The target is a histidine phosphatase family protein from Bacillales.

Target sequence: MDKIFLLRHGMRLDLEDETYWRHYARRPDDTPLSANGIKQALETAEFIKDEGIKHIFASPFFRTLQTANIIAEKLDLKVNIEYGFMEQLAEIWFSAFPEIITQEEAFEIFSNINKDYKSFVMPKFPENISKVDVFERVGKTLEHVFEHYDEPVLIVGHGASVWETTRNLWEKGRATEYPPEEYNQKMCALHKFTFQDGKWELVKSTTDHLSYIDTWS

Starting nanobody, numbered sequentially along the chain: QVQLVESGGGLVQPGGSLRLSCAASGFLSDRRVMGWYRQAPGKQRELVARFISGGRTDYADSVKGRFTISGDNAKNTVYLQMNSLKPEDTAVYYCNAQLYDYRRPTEVDDYWGQGTQVTVSS

Computed backbone of the complex, before any changes:
């Protein structure tokens, strides 16, 4: 494998319509995309449609599955639900392992879920705020991806999990180098890695494909 | 730099109500904890209520059922609705923001407002 894309999910409904979300949410920790977030996912799909992506992995949260499924529809691909790419499960963010959409619900709601894929990693709760636990689990998840997939992949995750996946890719073949400072942390930011001379190079970290840029990240 | 400005404090009779506002300016991360603390004369500052992403809230036992924290993300504003006020609620109320960086382990930027006085007296 010589090409990987990392994508943070699109803009969250709970940040744009917090009052509504607080009063009516069935699963408060499992916010869907806002209208802006859906637009960002559509724009991302158009932007990457010709990149030769053959496999999509997504965190099981509703917002990451929404983002991934919009792209999967455009690319005529399936989404592999992979718990190894979940957000950081620290106690400061969650009171318990978060209540999220079930796989059965995801199969009913989303058109492009791969029903034959079995998640490799199941994270535990709680995870350390230092992100060591996230770094280790996304690293194991990446090893599984590299062992079973040779074609370009897209990974749809969150702020912490996309960053720790970036660190895992960057640090392979590098002693103590920190990832580039140009890393874009915005929602629906796209990160393109290419494998060059025994190392993953971050060749693109961008929101240039987006018409809406969040003010939260 | 984040700046927090509290408003809405004042003098109120027991059983009355007040609504505190905290307007934030500057960059606010979506990975944040916003909250209200209070400090009565001669006492340590204590948590009153905090608001965490996903809609989770924590309240001090002494205010549960009487106080409600809420937010308006479009205005970068956090509110504390205080009902059934008691003389024991008399304190300076401080807004707090803790901002977490996805890229740095354990780093948190901690910001405080100047405080707003709440006095509950007959």
């Amino acid at each position: 494998m010589d090409k990987i894309f990392l994508l943070r999910h699109g803009m969250r409904l709970d940040l744009e319509d917090e009052t509504y979300w607080r009063h009516y949410a069935r699963r408060p920790d499992d916010t869907p995309l806002s209208a802006n977030g859906i637009k960002q996912a559509l724009e991302t799909a158009e932007f990457i449609k010709d990149e030769g992506i053959k496999h999509i992995f997504a965190s099981p949260f509703f917002r990451t599955l929404q983002t991934a499924n919009i792209i999967a529809e455009k690319l005529d691909l399936k989404v592999n639900i992979e718990y190894g790419f979940m957000e950081q499960l620290a106690e400061i963010w969650f009171s318990a392992f978060p209540e999220i959409i079930t796989q059965e619900e995801a199969f009913e709601i989303f058109s492009n879920i791969n029903k034959d894929y079995k998640s490799f990693v199941m994270p535990k709760f709680p995870e350390n705020i230092s992100k060591v636990d996230v770094f280790e689990r996304v690293g194991k998840t990446l090893e599984h991806v590299f062992e079973h997939y040779d074609e370009p992949v897209l990974i749809v995750g969150h702020g912490a999990s996309v960053w720790e996946t970036t660190r895992n890719l960057w640090e392979k073949g590098r002693a103590t180098e920190y990832p580039p400072e140009e890393y874009n942390q915005k929602m629906c930011a796209l990160h393109k890695f290419t494998f060059q001379d025994g190392k993953w190079e971050l060749v693109k970290s961008t929101t240039d494909h987006l018409s809406y840029i969040d003010t939260w990240s | 730099q984040v700046q927090l400005v509290e408003s809405g404090g004042g003098l109120v009779q027991p059983g009355g109500s007040l609504r505190l506002s905290c307007a934030a300016s500057g960059f606010l991360s979506d990975r944040r904890v916003m909250g209200w603390y209070r400090q009565a004369p001669g006492k340590q500052r204590e948590l009153v209520a905090r608001f965490i992403s996903g809609g989770r809230t924590d309240y001090a036992d002494s205010v549960k059922g009487r106080f409600t924290i809420s937010g308006d993300n479009a205005k970068n504003t956090v509110y504390l609705q205080m009902n059934s006020l008691k003389p024991e609620d008399t304190a300076v109320y401080y807004c707090n923001a803790q901002l977490y960086d996805y890229r740095r382990p354990t780093e948190v930027d901690d910001y405080w407002g100047q405080g707003t006085q709440v006095t509950v007296s007959s």

Every structure and outcome here comes from computational prediction, not from experimental measurement.

## Candidate 1: positions 33 and 103

The binder's mutations are V to N at position 33 in CDR1 and R to Y at position 103 in CDR3. V33 rests against target I92, and R103 against target W163 and Y183.

The thing to know about this pair is that it greatly weakens the predicted interaction, so the starting design remains the running best. No reliable binding arrangement emerges. Polar asparagine may suit I92 poorly, or a rigid tyrosine may not fit where flexible arginine does.

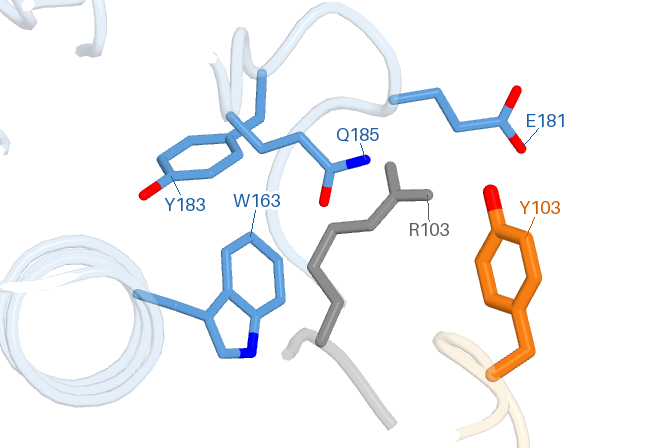
R to Y at position 103, laid onto the earlier pose near target W163, Y183 and Q185, with the old side chain gray, the new one orange and target residues blue. These views use one predicted model apiece and draw its polar contacts as dashes; the text follows the consensus of the predictions, so the two can differ.

## Candidate 2: positions 51 and 103

This candidate changes F to Q at position 51 in CDR2 and R to D at position 103. F51 lies against target E18 and R22, while R103 touches the target's aromatic W163 and Y183.

Predicted affinity is diminished versus the running best, and the model cannot place the binder with confidence. Short, charged aspartate seems a poor partner for aromatic rings, though the glutamine could also contribute.

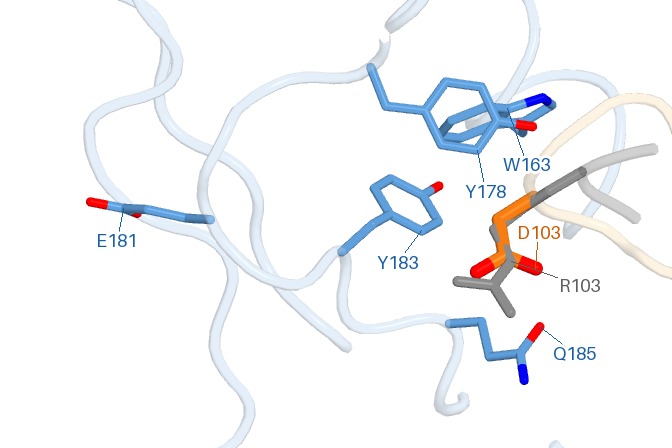
R to D at position 103, with target W163, Y178, E181 and Y183.

## Candidate 3: position 30

The single mutation is D to F at position 30 in CDR1. D30 forms salt bridges with target R8 and R12, touches M187 and W216, and hydrogen-bonds to W216 backbone to backbone.

Predicted binding worsens sharply, and the binder's placement becomes uncertain. Phenylalanine removes the negative charge and adds bulk beside the target's arginines, which suggests that this site needs an acidic partner.

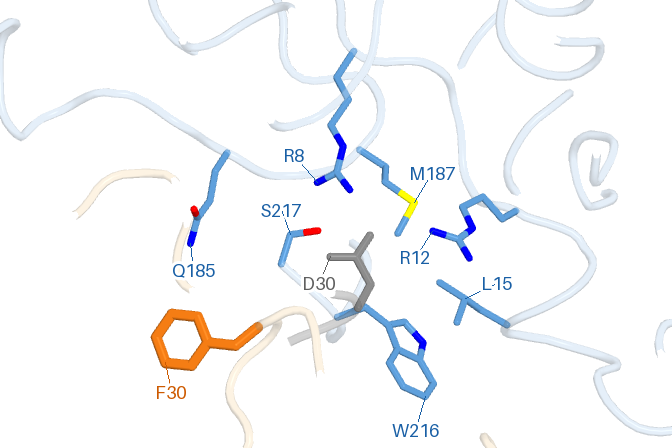
D to F at position 30, laid onto the earlier pose near target R8, R12, M187 and W216.

## Candidate 4: positions 28 and 31

In CDR1, L changes to F at position 28 and R to G at position 31. L28 only grazes target T215 and W216. R31 lies against target W93 and forms a salt bridge with E87.

Against the target, this form is predicted to perform far worse than the running best, with no dependable pose. Glycine gives up both the charge and the packing of R31, a plausible cause, although the two mutations are not separated.

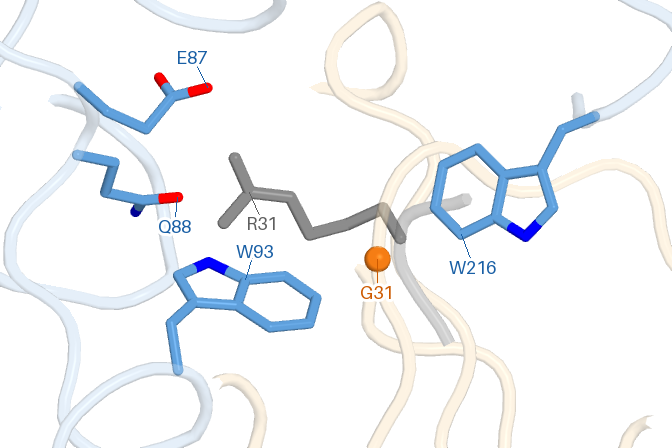
R to G at position 31, with target E87, Q88 and W93.

## Candidate 5: positions 51 and 100

The mutations are F to P at position 51 and Y to V at position 100 in CDR3. F51 contacts target E18 and R22, and Y100 covers a hydrophobic patch of target I92, W93 and I129.

Predicted binding goes down, and the model settles on no convincing complex. Valine may be too short to cover the patch, and proline may distort the CDR2 backbone.

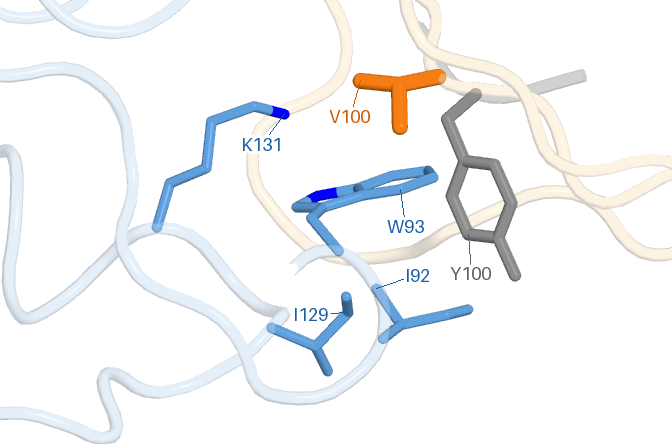
Y to V at position 100, with target I92, W93 and I129.

## Candidate 6: positions 103 and 106

In CDR3, R changes to M at position 103 and T to D at position 106. R103 sits against target W163 and Y183, and T106 against target S130.

This binder is predicted to outbind the running best and takes its place. M103 keeps the contact with W163 and Y183, while D106 just brushes target I129 and S130. Binder Y102 loses a backbone hydrogen bond to target K131. Methionine is long and flexible like arginine but uncharged, which may suit the aromatic surface better than any residue tried there so far. A contribution from D106 cannot be excluded.

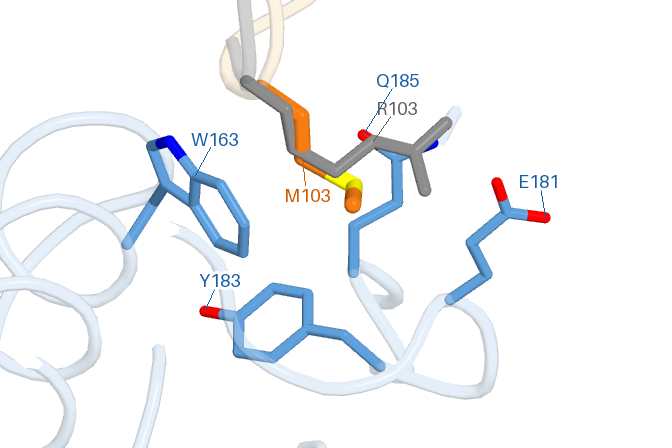
R to M at position 103, with target W163, Y183 and Q185.

## Candidate 7: positions 29 and 51

This candidate changes S to R at position 29 in CDR1 and F to G at position 51. S29 makes slight contact with target W216, and F51 leans on target E18 and R22.

The pair strengthens the predicted interaction, and both mutations join the running best. R29 still only skims W216, and G51 has no consistent target contact. Elsewhere, the binder's framework residue N73 hydrogen-bonds to the backbone of target D14 and M103 reaches target P180, while binder R56 leaves target S95. Removing the ring may let the binder settle differently, but the contacts at the mutated positions do not explain the gain.

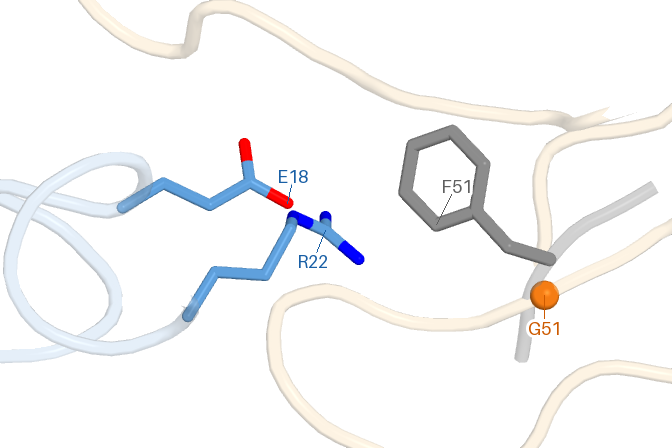
F to G at position 51, with target E18 and R22.

## Candidate 8: positions 100, 102 and 103

CDR3 receives Y to L at position 100, Y to K at position 102 and M to H at position 103. Y100 covers target I92 and W93. Y102 hydrogen-bonds to target R8 and lies against R8, G159 and A160. M103 touches target W163, P180, Y183 and Q185.

Predicted affinity falls far below the running best, and no trustworthy pose results. Both tyrosine rings are gone, lysine could bring positive charge near R8, and histidine is more polar than methionine. Any of these may matter.

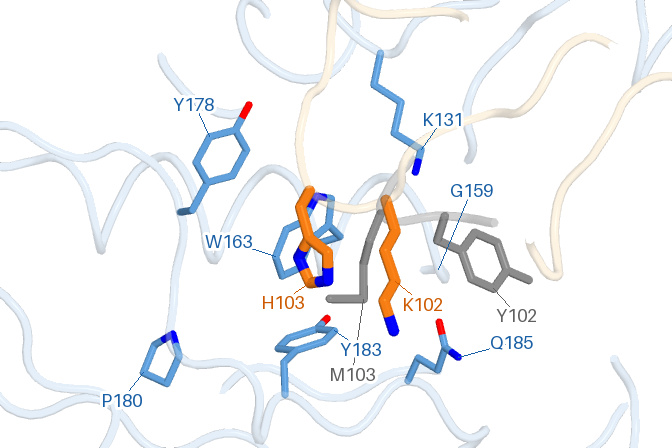
M to H at position 103 and Y to K at position 102, with target K131, G159, W163 and Y183.

## Candidate 9: positions 28 and 102

The mutations are L to N at position 28 and Y to H at position 102. L28 is at the fringe of target T215 and W216, while Y102 engages target R8, G159 and A160.

Modelled binding worsens greatly. N28 hydrogen-bonds to the T215 backbone and touches W216. H102 stays against R8 and G159 and makes a backbone hydrogen bond to target K131, but loses A160 and the hydrogen bond to R8. The smaller, more polar ring may fill the site poorly. Binder N73 and M103 also lose their respective contacts with target D14 and P180.

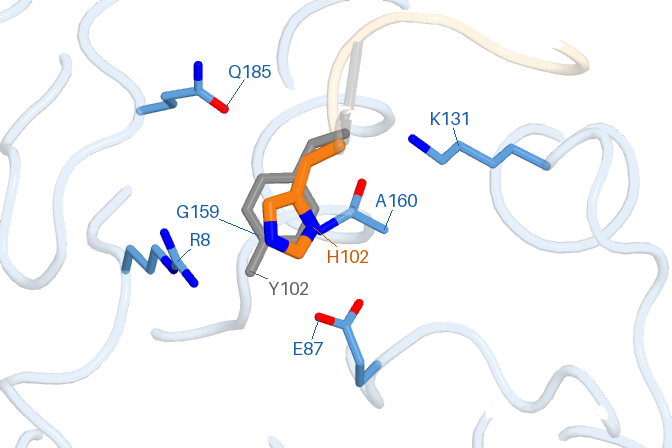
Y to H at position 102, with target R8, K131, G159 and A160.

## Candidate 10: positions 28 and 102

Here L changes to Y at position 28 and Y to L at position 102. Again, L28 starts in light contact with target T215 and W216, and Y102 against target R8, G159 and A160.

This form is predicted to perform much worse than the running best. Y28 rests on T215. L102 touches target G159, A160, W163 and Q185 but no longer R8, and binder R31 ends up near the like-charged target K131. Hydrophobicity alone may be insufficient at position 102, although Y28 could share the responsibility.

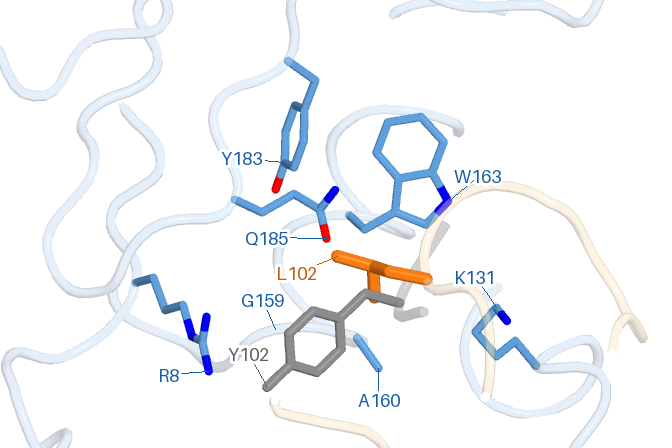
Y to L at position 102, with target R8, G159, A160 and W163.

## Candidate 11: positions 30, 34 and 55

The mutations are D to E at position 30, M to L at position 34 in CDR1, and G to S at position 55 in CDR2. D30 now forms a salt bridge with target R8 and contacts M187 and W216. M34 makes no lasting target contact, and G55 scarcely reaches target D29.

Predicted binding goes up, and all three mutations enter the running best. E30 pairs with target R8 and R12 and keeps the backbone hydrogen bond to W216. S55 hydrogen-bonds to target D29 through backbone and side chain, while L34 stays off the interface. Binder R31 also regains its salt bridge with target E87. The longer acid and the new hydrogen bonds are both plausible causes, but neither is tested alone.

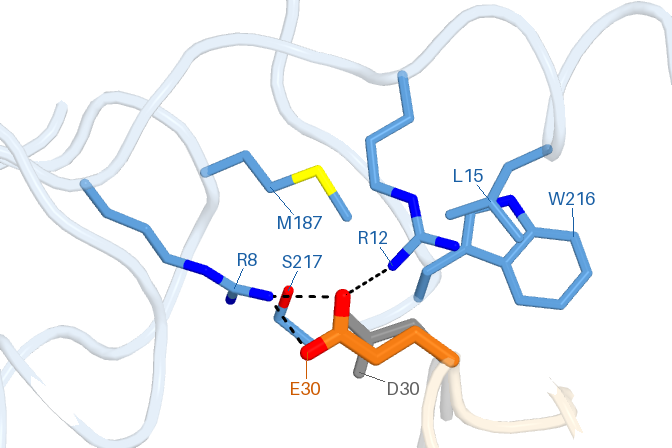
D to E at position 30, with target R8, R12, M187 and W216.

## Candidate 12: positions 28 and 102

This candidate changes L to F at position 28 and Y to T at position 102. L28 grazes target T215 and W216. Y102 now lies against target G159, A160, W163 and Q185 and hydrogen-bonds to the Q185 backbone.

The binder is predicted to underperform the running best. F28 makes the same marginal contacts as leucine. T102 hydrogen-bonds to Q185 and, through its backbone, to target K131, but loses the ring's packing. That loss is the likelier cause, suggesting that hydrogen bonds cannot replace a filled site.

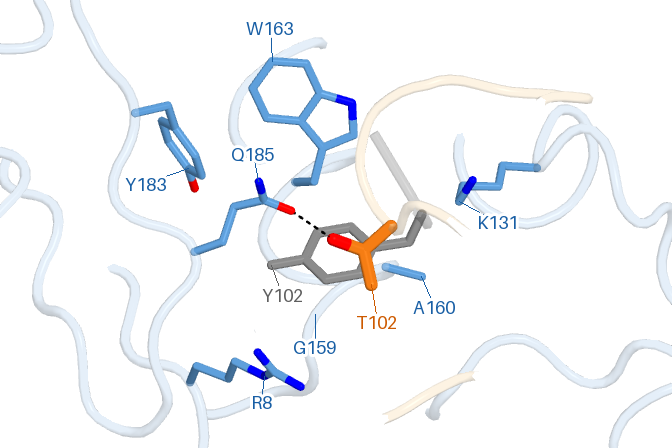
Y to T at position 102, with target G159, A160, W163 and Q185.

## Candidate 13: position 55

The only mutation is S to R at position 55, where serine hydrogen-bonds to target D29.

The mutation strengthens the predicted interaction and is carried into the running best. R55 forms salt bridges with target D14 and D29, and neighboring binder R56 gains a hydrogen bond to the backbone of target I92. A long, positive side chain can reach across these acids, which apparently outweighs its closeness to the positive target R12.

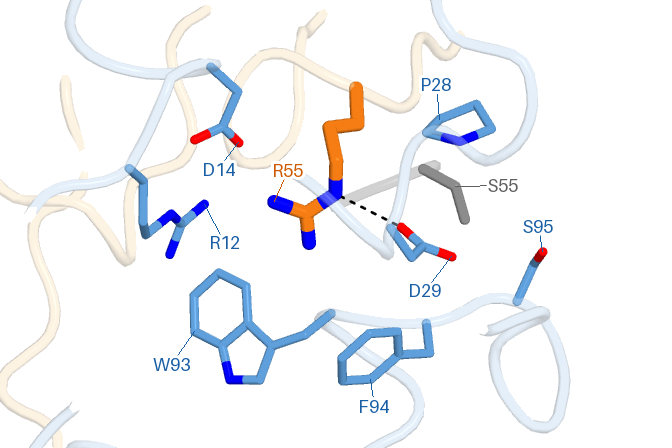
S to R at position 55, with target R12, D14 and D29.

## Candidate 14: position 105

In CDR3, P changes to L at position 105. The proline nestles against target I129, S130 and K131.

Predicted affinity is diminished versus the running best. L105 only brushes S130 and K131. Binder Y102 loses target W163 and Q185 while gaining a hydrogen bond to R8, and binder E30 comes near the like-charged target E87. Proline restricts the backbone, so it probably helps hold the loop in shape as well as making its own contacts.

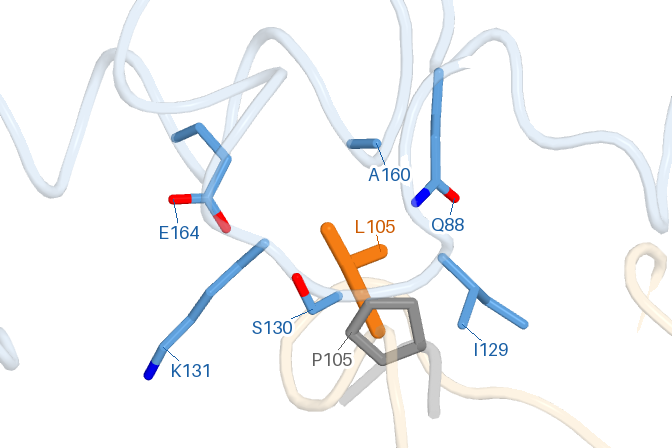
P to L at position 105, with target I129, S130 and K131.

## Candidate 15: positions 52 and 100

The mutations are I to P at position 52 in CDR2 and Y to Q at position 100. Both original residues touch target W93, and Y100 also covers I92.

Predicted binding worsens markedly, and the binder shifts on the target. P52 contacts target R22 instead of W93, Q100 keeps only W93, and binder R55 loses its salt bridge with target D14. Stripping hydrophobic cover from this patch may unseat the binder, though proline could also disturb CDR2.

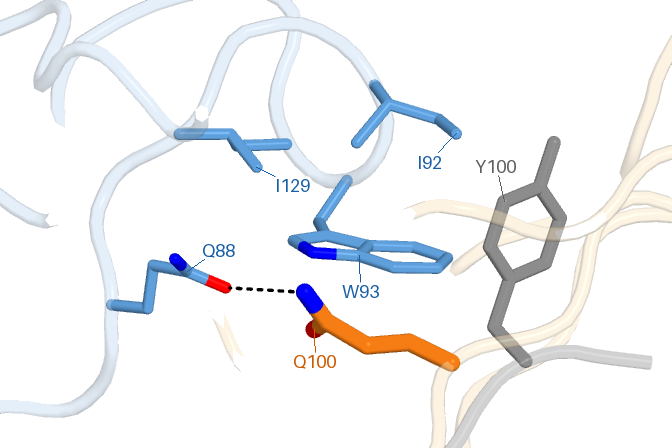
Y to Q at position 100, with target Q88, I92 and W93.

## Candidate 16: position 102

The single mutation is Y to F at position 102. Y102 lies against target R8, G159, A160, W163 and Q185 and hydrogen-bonds to the Q185 backbone.

This form is predicted to perform on a par with the running best, which keeps its tyrosine. F102 retains all the packing and loses only the hydrogen bond. The hydroxyl therefore appears dispensable, pointing to the six-membered aromatic ring as what the less favorable replacements lack.

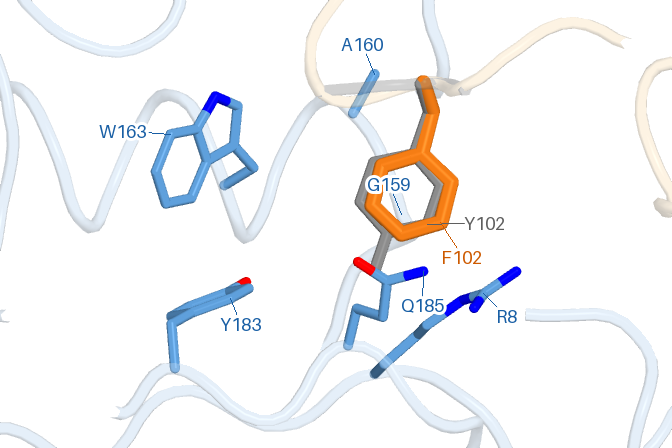
Y to F at position 102, with target R8, G159, A160, W163 and Q185.

## Candidate 17: positions 27 and 102

The mutations are F to Y at position 27 in CDR1 and Y to G at position 102. F27 touches target T215, and Y102 fills the site lined by target R8, G159, A160, W163 and Q185.

Predicted binding goes down steeply. Y27 keeps the T215 contact, while G102 makes only a backbone hydrogen bond with A160. Emptying the ring's site is the likely cause, although Y27 is not tested alone.

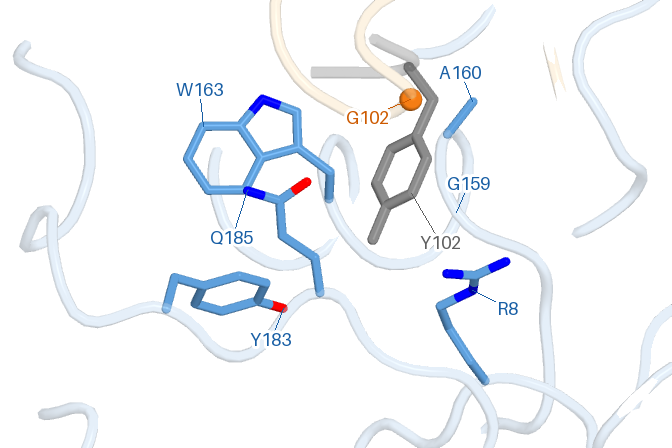
Y to G at position 102, with target R8, G159, A160, W163 and Q185.

## What the predictions favor

The best design overall is candidate 13, which has a confidently modelled interface and is predicted to bind far better than the starting nanobody. It carries R29, E30, L34, G51, R55, M103 and D106.

Final sequence: QVQLVESGGGLVQPGGSLRLSCAASGFLRERRVLGWYRQAPGKQRELVARGISGRRTDYADSVKGRFTISGDNAKNTVYLQMNSLKPEDTAVYYCNAQLYDYMRPDEVDDYWGQGTQVTVSS

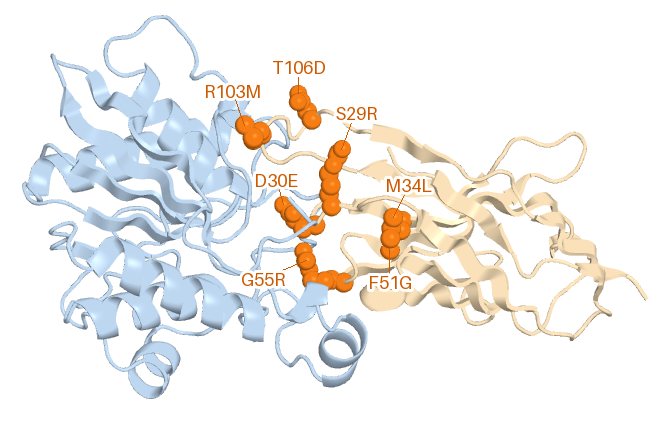
The final complex, with the target pale blue, the binder pale orange and the side chains that differ from the start as orange spheres.

The predictions favor complementary charges in CDR1 and CDR2: an acid at binder position 30 facing target R8, and arginine at 55 facing target D14 and D29. Keeping R31 beside target E87 also looks advisable.

In CDR3, they favor tyrosine or phenylalanine at 102, packed among target R8, G159, A160, W163 and Q185, and proline at 105. Flexible, nonpolar methionine at 103 appears to suit target W163 and Y183, while binder Y100 and I52 cover the hydrophobic patch around target W93. The evidence for 31, 52, 100 and 103 comes only from combined mutations. Position 51 needs no side chain, and the individual value of R29, L34 and D106 is unresolved.

The predictions argue against a bulky hydrophobe at 30, smaller or more polar replacements for the rings at 100 and 102, and leucine in place of P105. Extra hydrogen bonds do not appear to make up for lost aromatic packing against this target.